Biochemist: Which surface of the target, a DUF3558 domain-containing protein from Saccharopolyspora, does this 73-residue minibinder cover?

The target is: MLAAGLLLGGCGGGGGDKAAPTSEAPSSGLANFDVCTVLSPEELRGFGVDPDNKRDADQGLGDVGCKYMGDPFVLGLSKAEGDDLASWERKRSNFDRLEPNSVAGREGLVGITKGSTGKGICRQILAAGGGSVTVQVTYTDPDTGSTSDPCADATRVAELVAPKLP

The starting binder is: GKVKLIIDYDTLQVELKSKDNEYVVPRVSKEKLDKIKKLYDEVKSGKLKSFTIKDDGFSVKLEKSKDGVTITQ

In silico complex, binder last:
Amino acid sequence: MLAAGLLLGGCGGGGGDKAAPTSEAPSSGLANFDVCTVLSPEELRGFGVDPDNKRDADQGLGDVGCKYMGDPFVLGLSKAEGDDLASWERKRSNFDRLEPNSVAGREGLVGITKGSTGKGICRQILAAGGGSVTVQVTYTDPDTGSTSDPCADATRVAELVAPKLP
Amino acid sequence: GKVKLIIDYDTLQVELKSKDNEYVVPRVSKEKLDKIKKLYDEVKSGKLKSFTIKDDGFSVKLEKSKDGVTITQ
């Protein structure tokens, strides 16, 4: 018996049996969404991040993310199929600040995790596909001067992300 | 609940994530990140019962449980 190994929908006549039934289980609206390509290289350069210096980010618990090294900030993009906005609200006690907002017509939460206030870190969370997508800004120099509003930067990036989300 | 430890050497931070918790300890030296990783591994293996990560404005205790590591207050 040949192992299962079908090319593009063709039955190879005997790779492994299709012993498992074809599943019609609902997938989240984010299951096939690639958060790591949501912004073009040109859009990334426009924010001061390097599209050629992309790194995978371990997000744990099934969450997927990437980060882009840049100046004045590192940009993190991640999706969480299991955390809608209500789930983030339930974690409100883990935040110094967590505020509802609207970004390009999409529901969101902008927030700073507990202990991160004044350290050049903020995330914009966007409702997407029954879960969420997060844009996180981390300034490379936490003491960056009066123009350093990481929440405004996270929201500004999120304005380009939000129209592309399911 | 079960906790995952995530260390980011590019942004110098550690994250502690579970279904019900989202903690980030920002701006942690590489030496301290290595120490936290070592202590976490010792708790996970059972060689250490617990340890605490303290930062300005919060404190989180990590403790061995039957299925891994949990956050306790």

Structural biologist: It covers several strands, their neighbouring loops and part of a helix, a surface mixing charged and hydrophobic side chains. All structures and outcomes here are computed predictions, not measurements.

Biochemist: As a first step, does mutating binder Asp55 to Ser tend to improve or spoil binding?

Structural biologist: It is predicted to improve it, and this becomes the working design. Asp55, on the fourth strand, only grazes target Gly115 and Lys119. Serine makes no lasting contact and the binder shifts, so the contacts leave the gain unexplained.

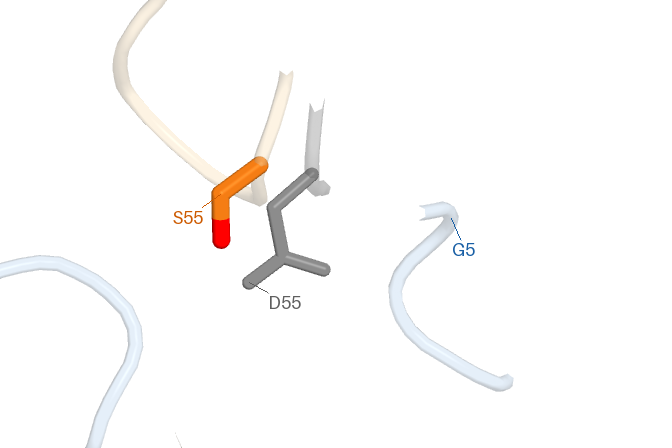
Binder Asp55 (gray) to Ser (orange), with target Gly5 in blue and the old binder laid onto the new pose. Here and below, any dashes link polar atoms that lie close in one sampled model; the description keeps to bonds found in a majority of the models.

Biochemist: Where does Val24 to Thr with Lys35 to Arg land relative to the working design?

Structural biologist: On par in the predictions, so neither is kept. Threonine preserves the third strand's contact with target Thr113 and adds a hydrogen bond to it, but binder Lys17 loses its salt bridge to target Asp63. Helix position 35 stays off the interface.

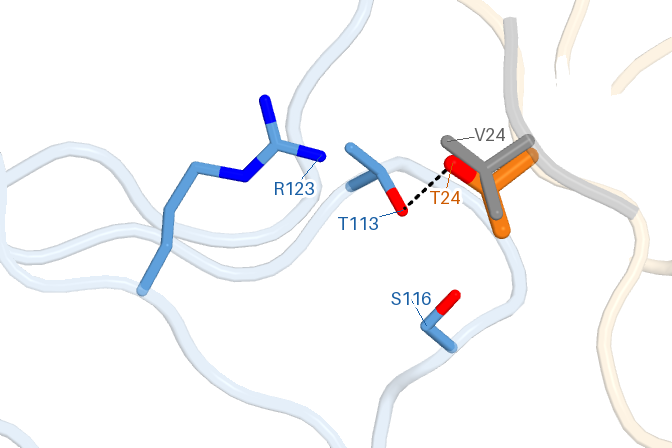
Val24 to Thr, with target Thr113, Ser116 and Arg123.

Biochemist: How do Glu15 to Arg and Asp20 to Glu change affinity?

Structural biologist: They are expected to raise it, and both are kept. On the second strand, Arg15 hydrogen-bonds to target Gln59, while binder Gln13 gains contact with target Ile121 and a hydrogen bond to Thr138. These may outweigh the like charge of target Arg123 near Arg15. Loop position 20 remains peripheral, though neither mutation is isolated.

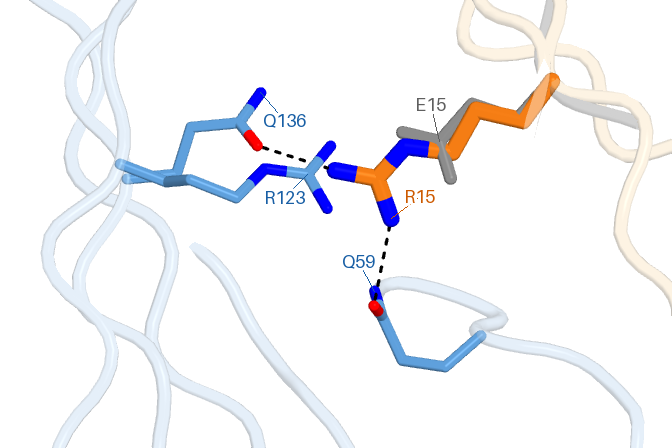
Glu15 to Arg, with target Gln59, Arg123 and Gln136.

Biochemist: Do Asp10 to Trp and Asp56 to Gln help or spoil binding?

Structural biologist: They spoil predicted binding badly and are dropped. In its loop, Asp10 forms salt bridges with target Arg55 and Lys67. Tryptophan covers more of that patch but cannot pair with its charges, a likely cost. The change at loop position 56, on the fringe near target Gly115, may contribute.

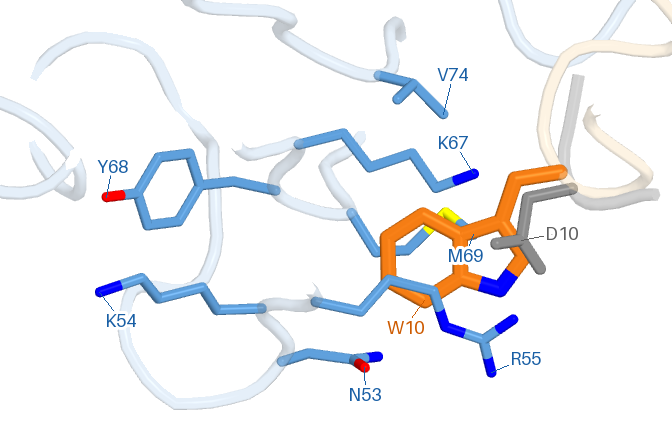
Asp10 to Trp, with target residues including Arg55, Lys67 and Met69.

Biochemist: Where does Gln13 to His with Glu22 to Ala land?

Structural biologist: Far below the working design, as modelled. Histidine gives up the contacts with target Ile121 and Thr138. Ala22, on the third strand, retains a backbone hydrogen bond to target Asn94 but loses the salt bridge to Arg123. Either loss could be responsible.

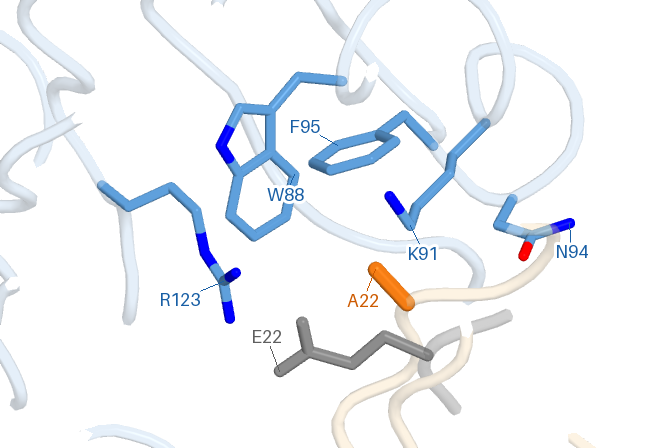
Glu22 to Ala, with target residues including Trp88, Asn94 and Arg123.

Biochemist: What do Leu12 to His and Arg27 to Lys do to affinity?

Structural biologist: They are predicted to lower it sharply. Loop residue Arg27 hydrogen-bonds to the backbone of target Lys119 and Tyr139. Lysine gains a salt bridge to target Asp143 but loses those bonds, which may need arginine's branched head. Position 12 has no stable target contact either way, though histidine could disturb the second strand.

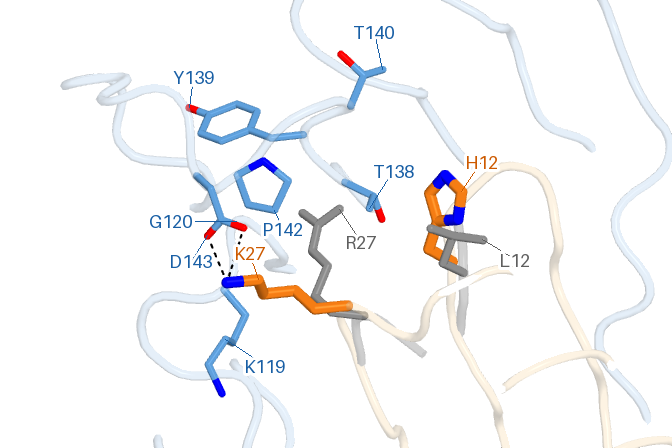
Arg27 to Lys and Leu12 to His, with target residues including Lys119, Tyr139 and Asp143.

Biochemist: Does Glu20 to Asp with Pro26 to Ala improve or spoil binding?

Structural biologist: It spoils computed binding severely. Pro26, on the third strand, rests against target Ser116 and Lys119, and alanine loses both. Asp20 gains a backbone hydrogen bond to target Asn94, but binder Gln13 and Arg15 lose their hydrogen bonds.

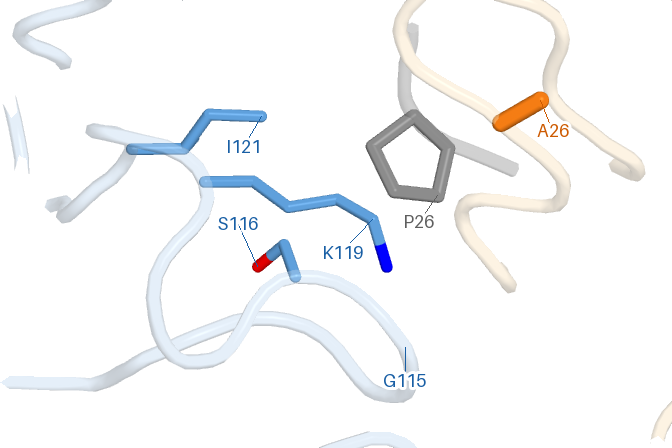
Pro26 to Ala, with target Gly115, Ser116, Lys119 and Ile121.

Biochemist: Where do Lys17 to Phe and Lys19 to Leu leave the design?

Structural biologist: Below the working design, by prediction. Lys17, on the second strand, bonds to the backbone of target Gln59 and pairs with Asp63. Phenylalanine instead lies against target Gly60 and Leu61, apparently a poor exchange for those polar bonds. Loop position 19 stays marginal, though its share is unknown.

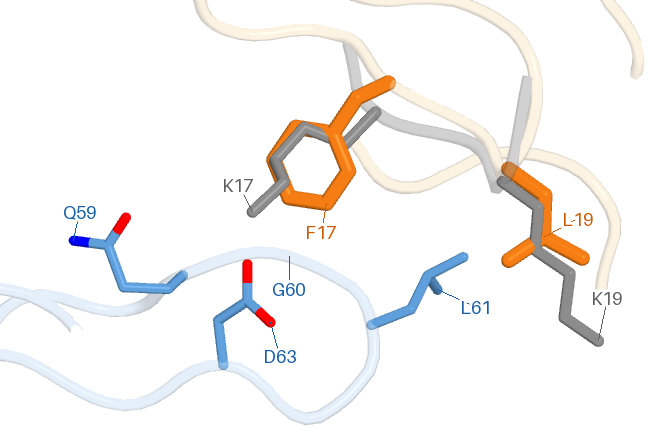
Lys17 to Phe and Lys19 to Leu, with target Gln59, Gly60, Leu61 and Asp63.

Biochemist: How does Pro26 to Ala alone change affinity?

Structural biologist: It lowers expected affinity greatly, so this mutation is enough to do the damage. Contact with target Ser116 and Lys119 again disappears, the binder shifts, and its Gln13 lets go of target Ile121 and Thr138. Proline's ring may both fit this loop and hold the binder's backbone in place.

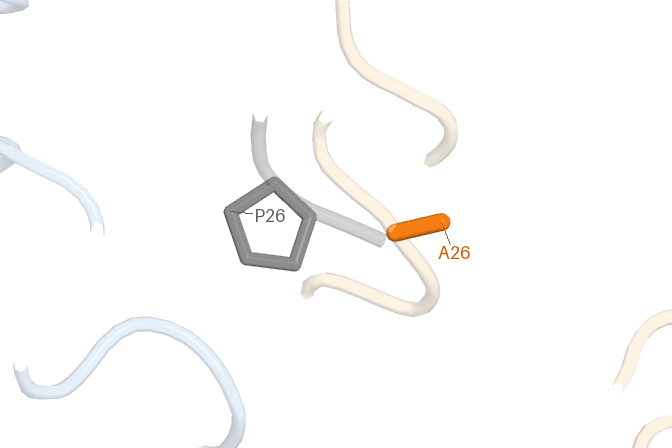
Pro26 to Ala, with the old binder laid onto the new pose.

Biochemist: Does Val25 to Leu tend to help or harm binding?

Structural biologist: It harms predicted binding greatly. Valine makes no lasting target contact, and leucine only brushes target Ser116. Yet the binder moves, losing its Lys4 contact with target Leu61 and its Gln13 bond to target Thr138. Beta-branched valine may support the third strand better.

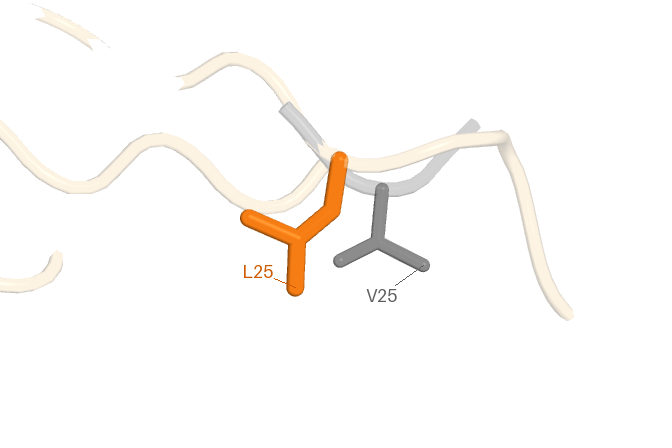
Val25 to Leu, with no target residue near enough to draw.

Biochemist: Where does changing Ser55 back to Asp land?

Structural biologist: Below the working design in the predictions, so serine stays. Aspartate skims target Gly115, and binder Gln13 loses contact with target Ile121. This agrees with the first step, though the cause remains unclear.

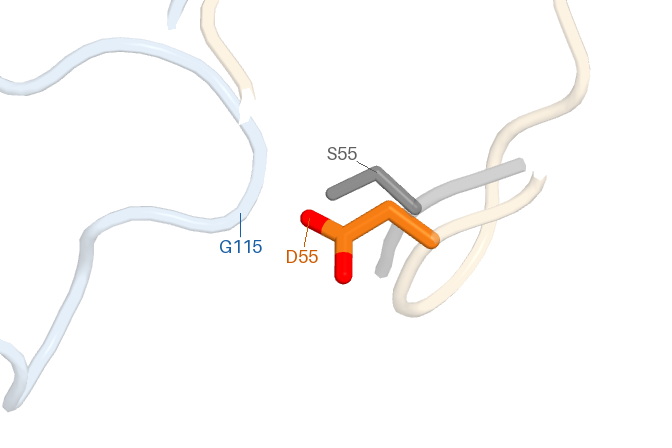
Ser55 to Asp, with target Gly115.

Biochemist: How do Asp8 to Tyr and Pro26 to Asn affect affinity?

Structural biologist: They are expected to lower it. On the first strand, tyrosine trades a salt bridge with target Lys67 for packing there and a hydrogen bond to the backbone of Asp58. Asn26 bonds to target Ser116 and touches Ile121. These gains seem not to repay losing the charge and the ring.

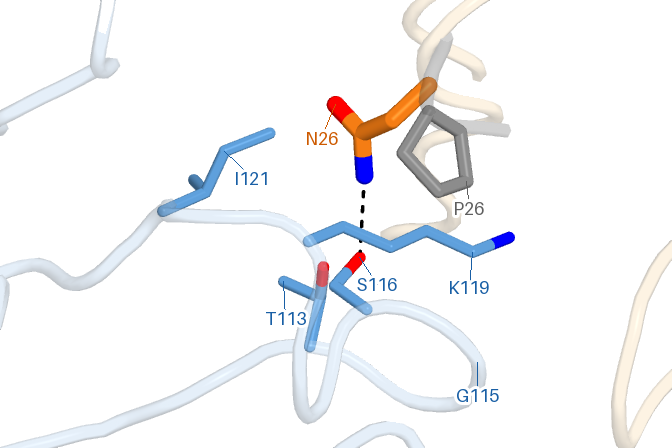
Pro26 to Asn, with target residues including Ser116, Lys119 and Ile121.

Biochemist: Do Lys4 to Ala and Lys17 to Arg improve or spoil binding?

Structural biologist: They improve modelled binding, and both join the working design. Ala4, on the first strand, fits against target Gly60 and Leu61. Arg17 keeps the bonds to target Gln59 and Asp63 and adds a salt bridge to Asp83, despite nearby Lys91. Spanning both acids plausibly helps, but the credit belongs to the pair.

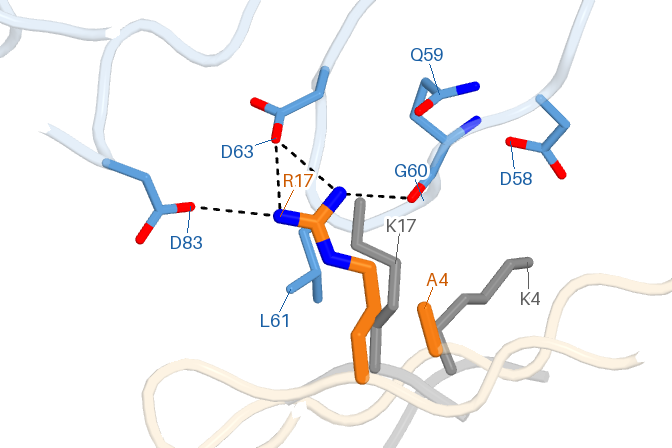
Lys17 to Arg and Lys4 to Ala, with target residues including Gly60, Leu61, Asp63 and Asp83.

Biochemist: Where does Ile6 to Ala fall?

Structural biologist: Below the new working design, as computed. Isoleucine, on the first strand, covers target Asp58, Gln59 and Gly60. Alanine meets target Gln59 and Leu61, and neighbouring binder Ala4 loses its packing. The larger side chain probably seats the strand against this loop.

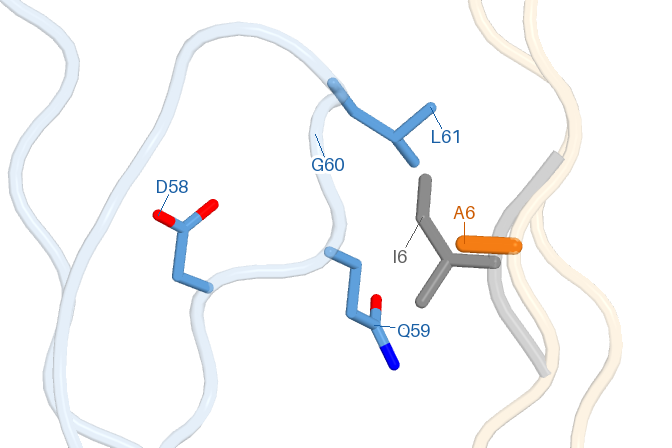
Ile6 to Ala, with target Asp58, Gln59, Gly60 and Leu61.

Biochemist: How do Glu20 to Arg and Asn21 to Ser change affinity?

Structural biologist: Predicted affinity is about unchanged, so neither is kept. Both positions, where a loop enters the third strand, only skirt target Lys91 and Asn94 before and after, which may explain why even a charge reversal is tolerated.

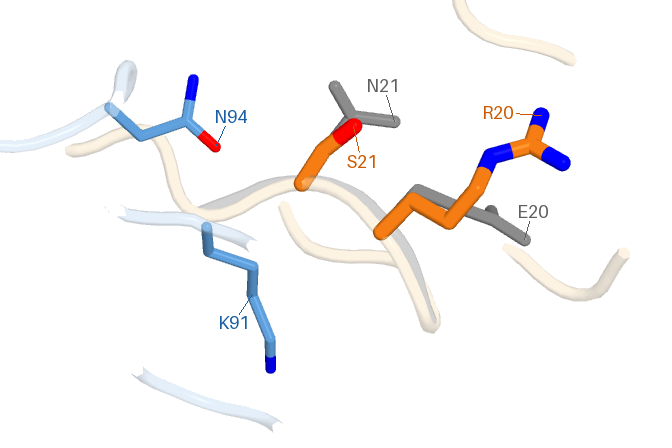
Glu20 to Arg and Asn21 to Ser, with target Lys91 and Asn94 and the old binder laid onto the new pose.

Biochemist: Do Lys2 to Gly and Lys19 to Ala help or spoil binding?

Structural biologist: They seem to do neither in the predictions, and the working design stands. Both are peripheral loop positions: glycine loses a faint contact with target Leu61, while alanine still grazes Leu61 and Lys91.

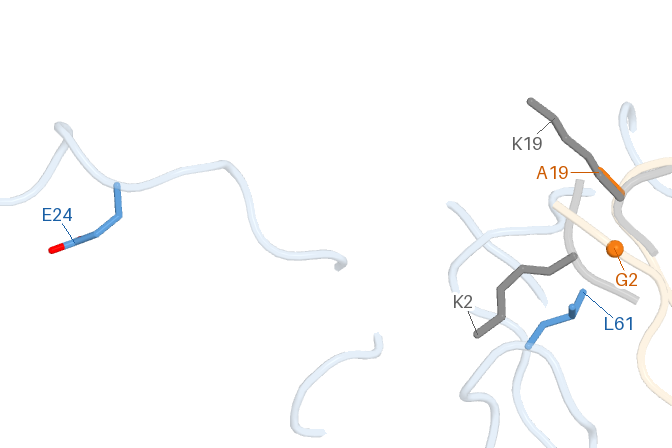
Lys19 to Ala and Lys2 to Gly, with target Glu24 and Leu61.

Biochemist: Where does Ala4 to Gly with Glu22 to Arg land?

Structural biologist: Far below the working design, as modelled. Arg22 pairs with target Asp63 and Asp83, the partners of binder Arg17, whereas glutamate pairs with target Arg123. Glycine loses most of alanine's contact, the binder shifts, and hydrogen bonds to target Gln59 break. The reversed charge may pull the binder out of place, though glycine could also loosen its strand.

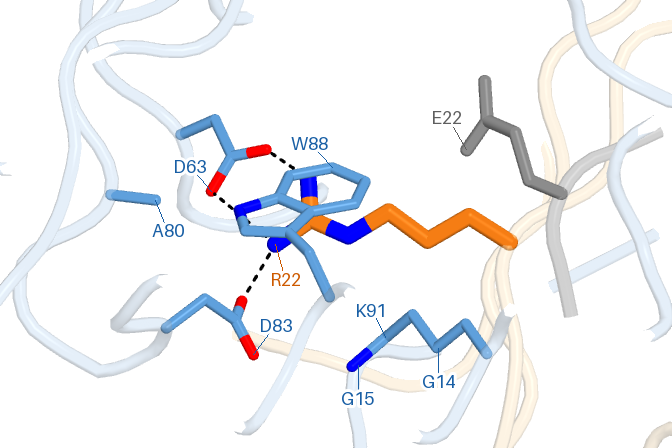
Glu22 to Arg, with target residues including Asp63, Asp83, Trp88 and Lys91.

Biochemist: What do Val3 to Ile and Ala4 to Asn do to affinity?

Structural biologist: They are expected to leave it about the same, and neither is kept. Loop residue 3 loses only a glancing contact with target Leu61. Asn4 still meets target Gly60, suggesting some latitude there.

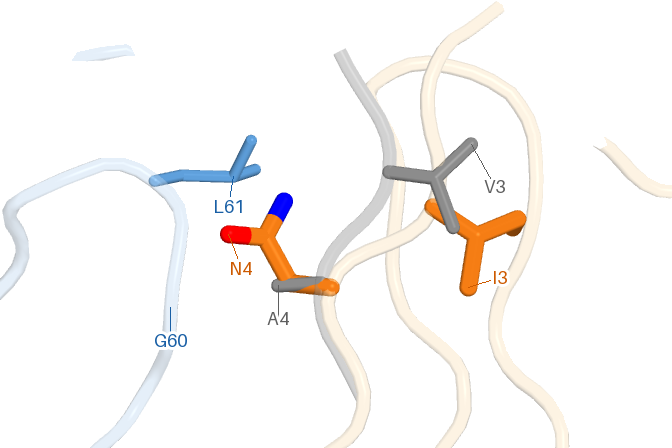
Ala4 to Asn and Val3 to Ile, with target Gly60 and Leu61.

Biochemist: Which design comes out best overall?

Structural biologist: The one carrying Lys4 to Ala, Glu15 to Arg, Lys17 to Arg, Asp20 to Glu and Asp55 to Ser. It is predicted to be far better than the start, with a confidently modelled interface.

Its sequence is: GKVALIIDYDTLQVRLRSKENEYVVPRVSKEKLDKIKKLYDEVKSGKLKSFTIKSDGFSVKLEKSKDGVTITQ

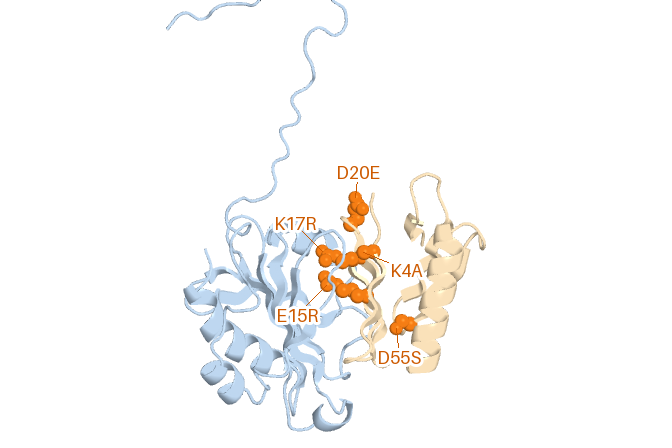
The whole final complex, with the target pale blue, the binder pale orange and side chains that differ from the start as orange spheres.

Biochemist: So what does this target want from a binder?

Structural biologist: The predictions favor matched charges: binder Asp8 and Asp10 at the target's Arg55 and Lys67 patch, Glu22 opposite target Arg123, and Arg17 between target Asp63 and Asp83. They also favor hydrogen bonds from binder Gln13 to target Thr138, Arg15 to target Gln59, and Arg27 to the target backbone. These preferences are inferred from paired mutations.

Single mutations support bulky Ile6 against the target's Gln59 loop, Pro26 beside target Lys119, and Val25 and Ser55, which probably act indirectly. Binder positions 2, 3 and 19 to 21 appear tolerant. The predictions argue against trading salt bridges for aromatic packing, removing or reversing the charge at binder position 22, and replacing the proline.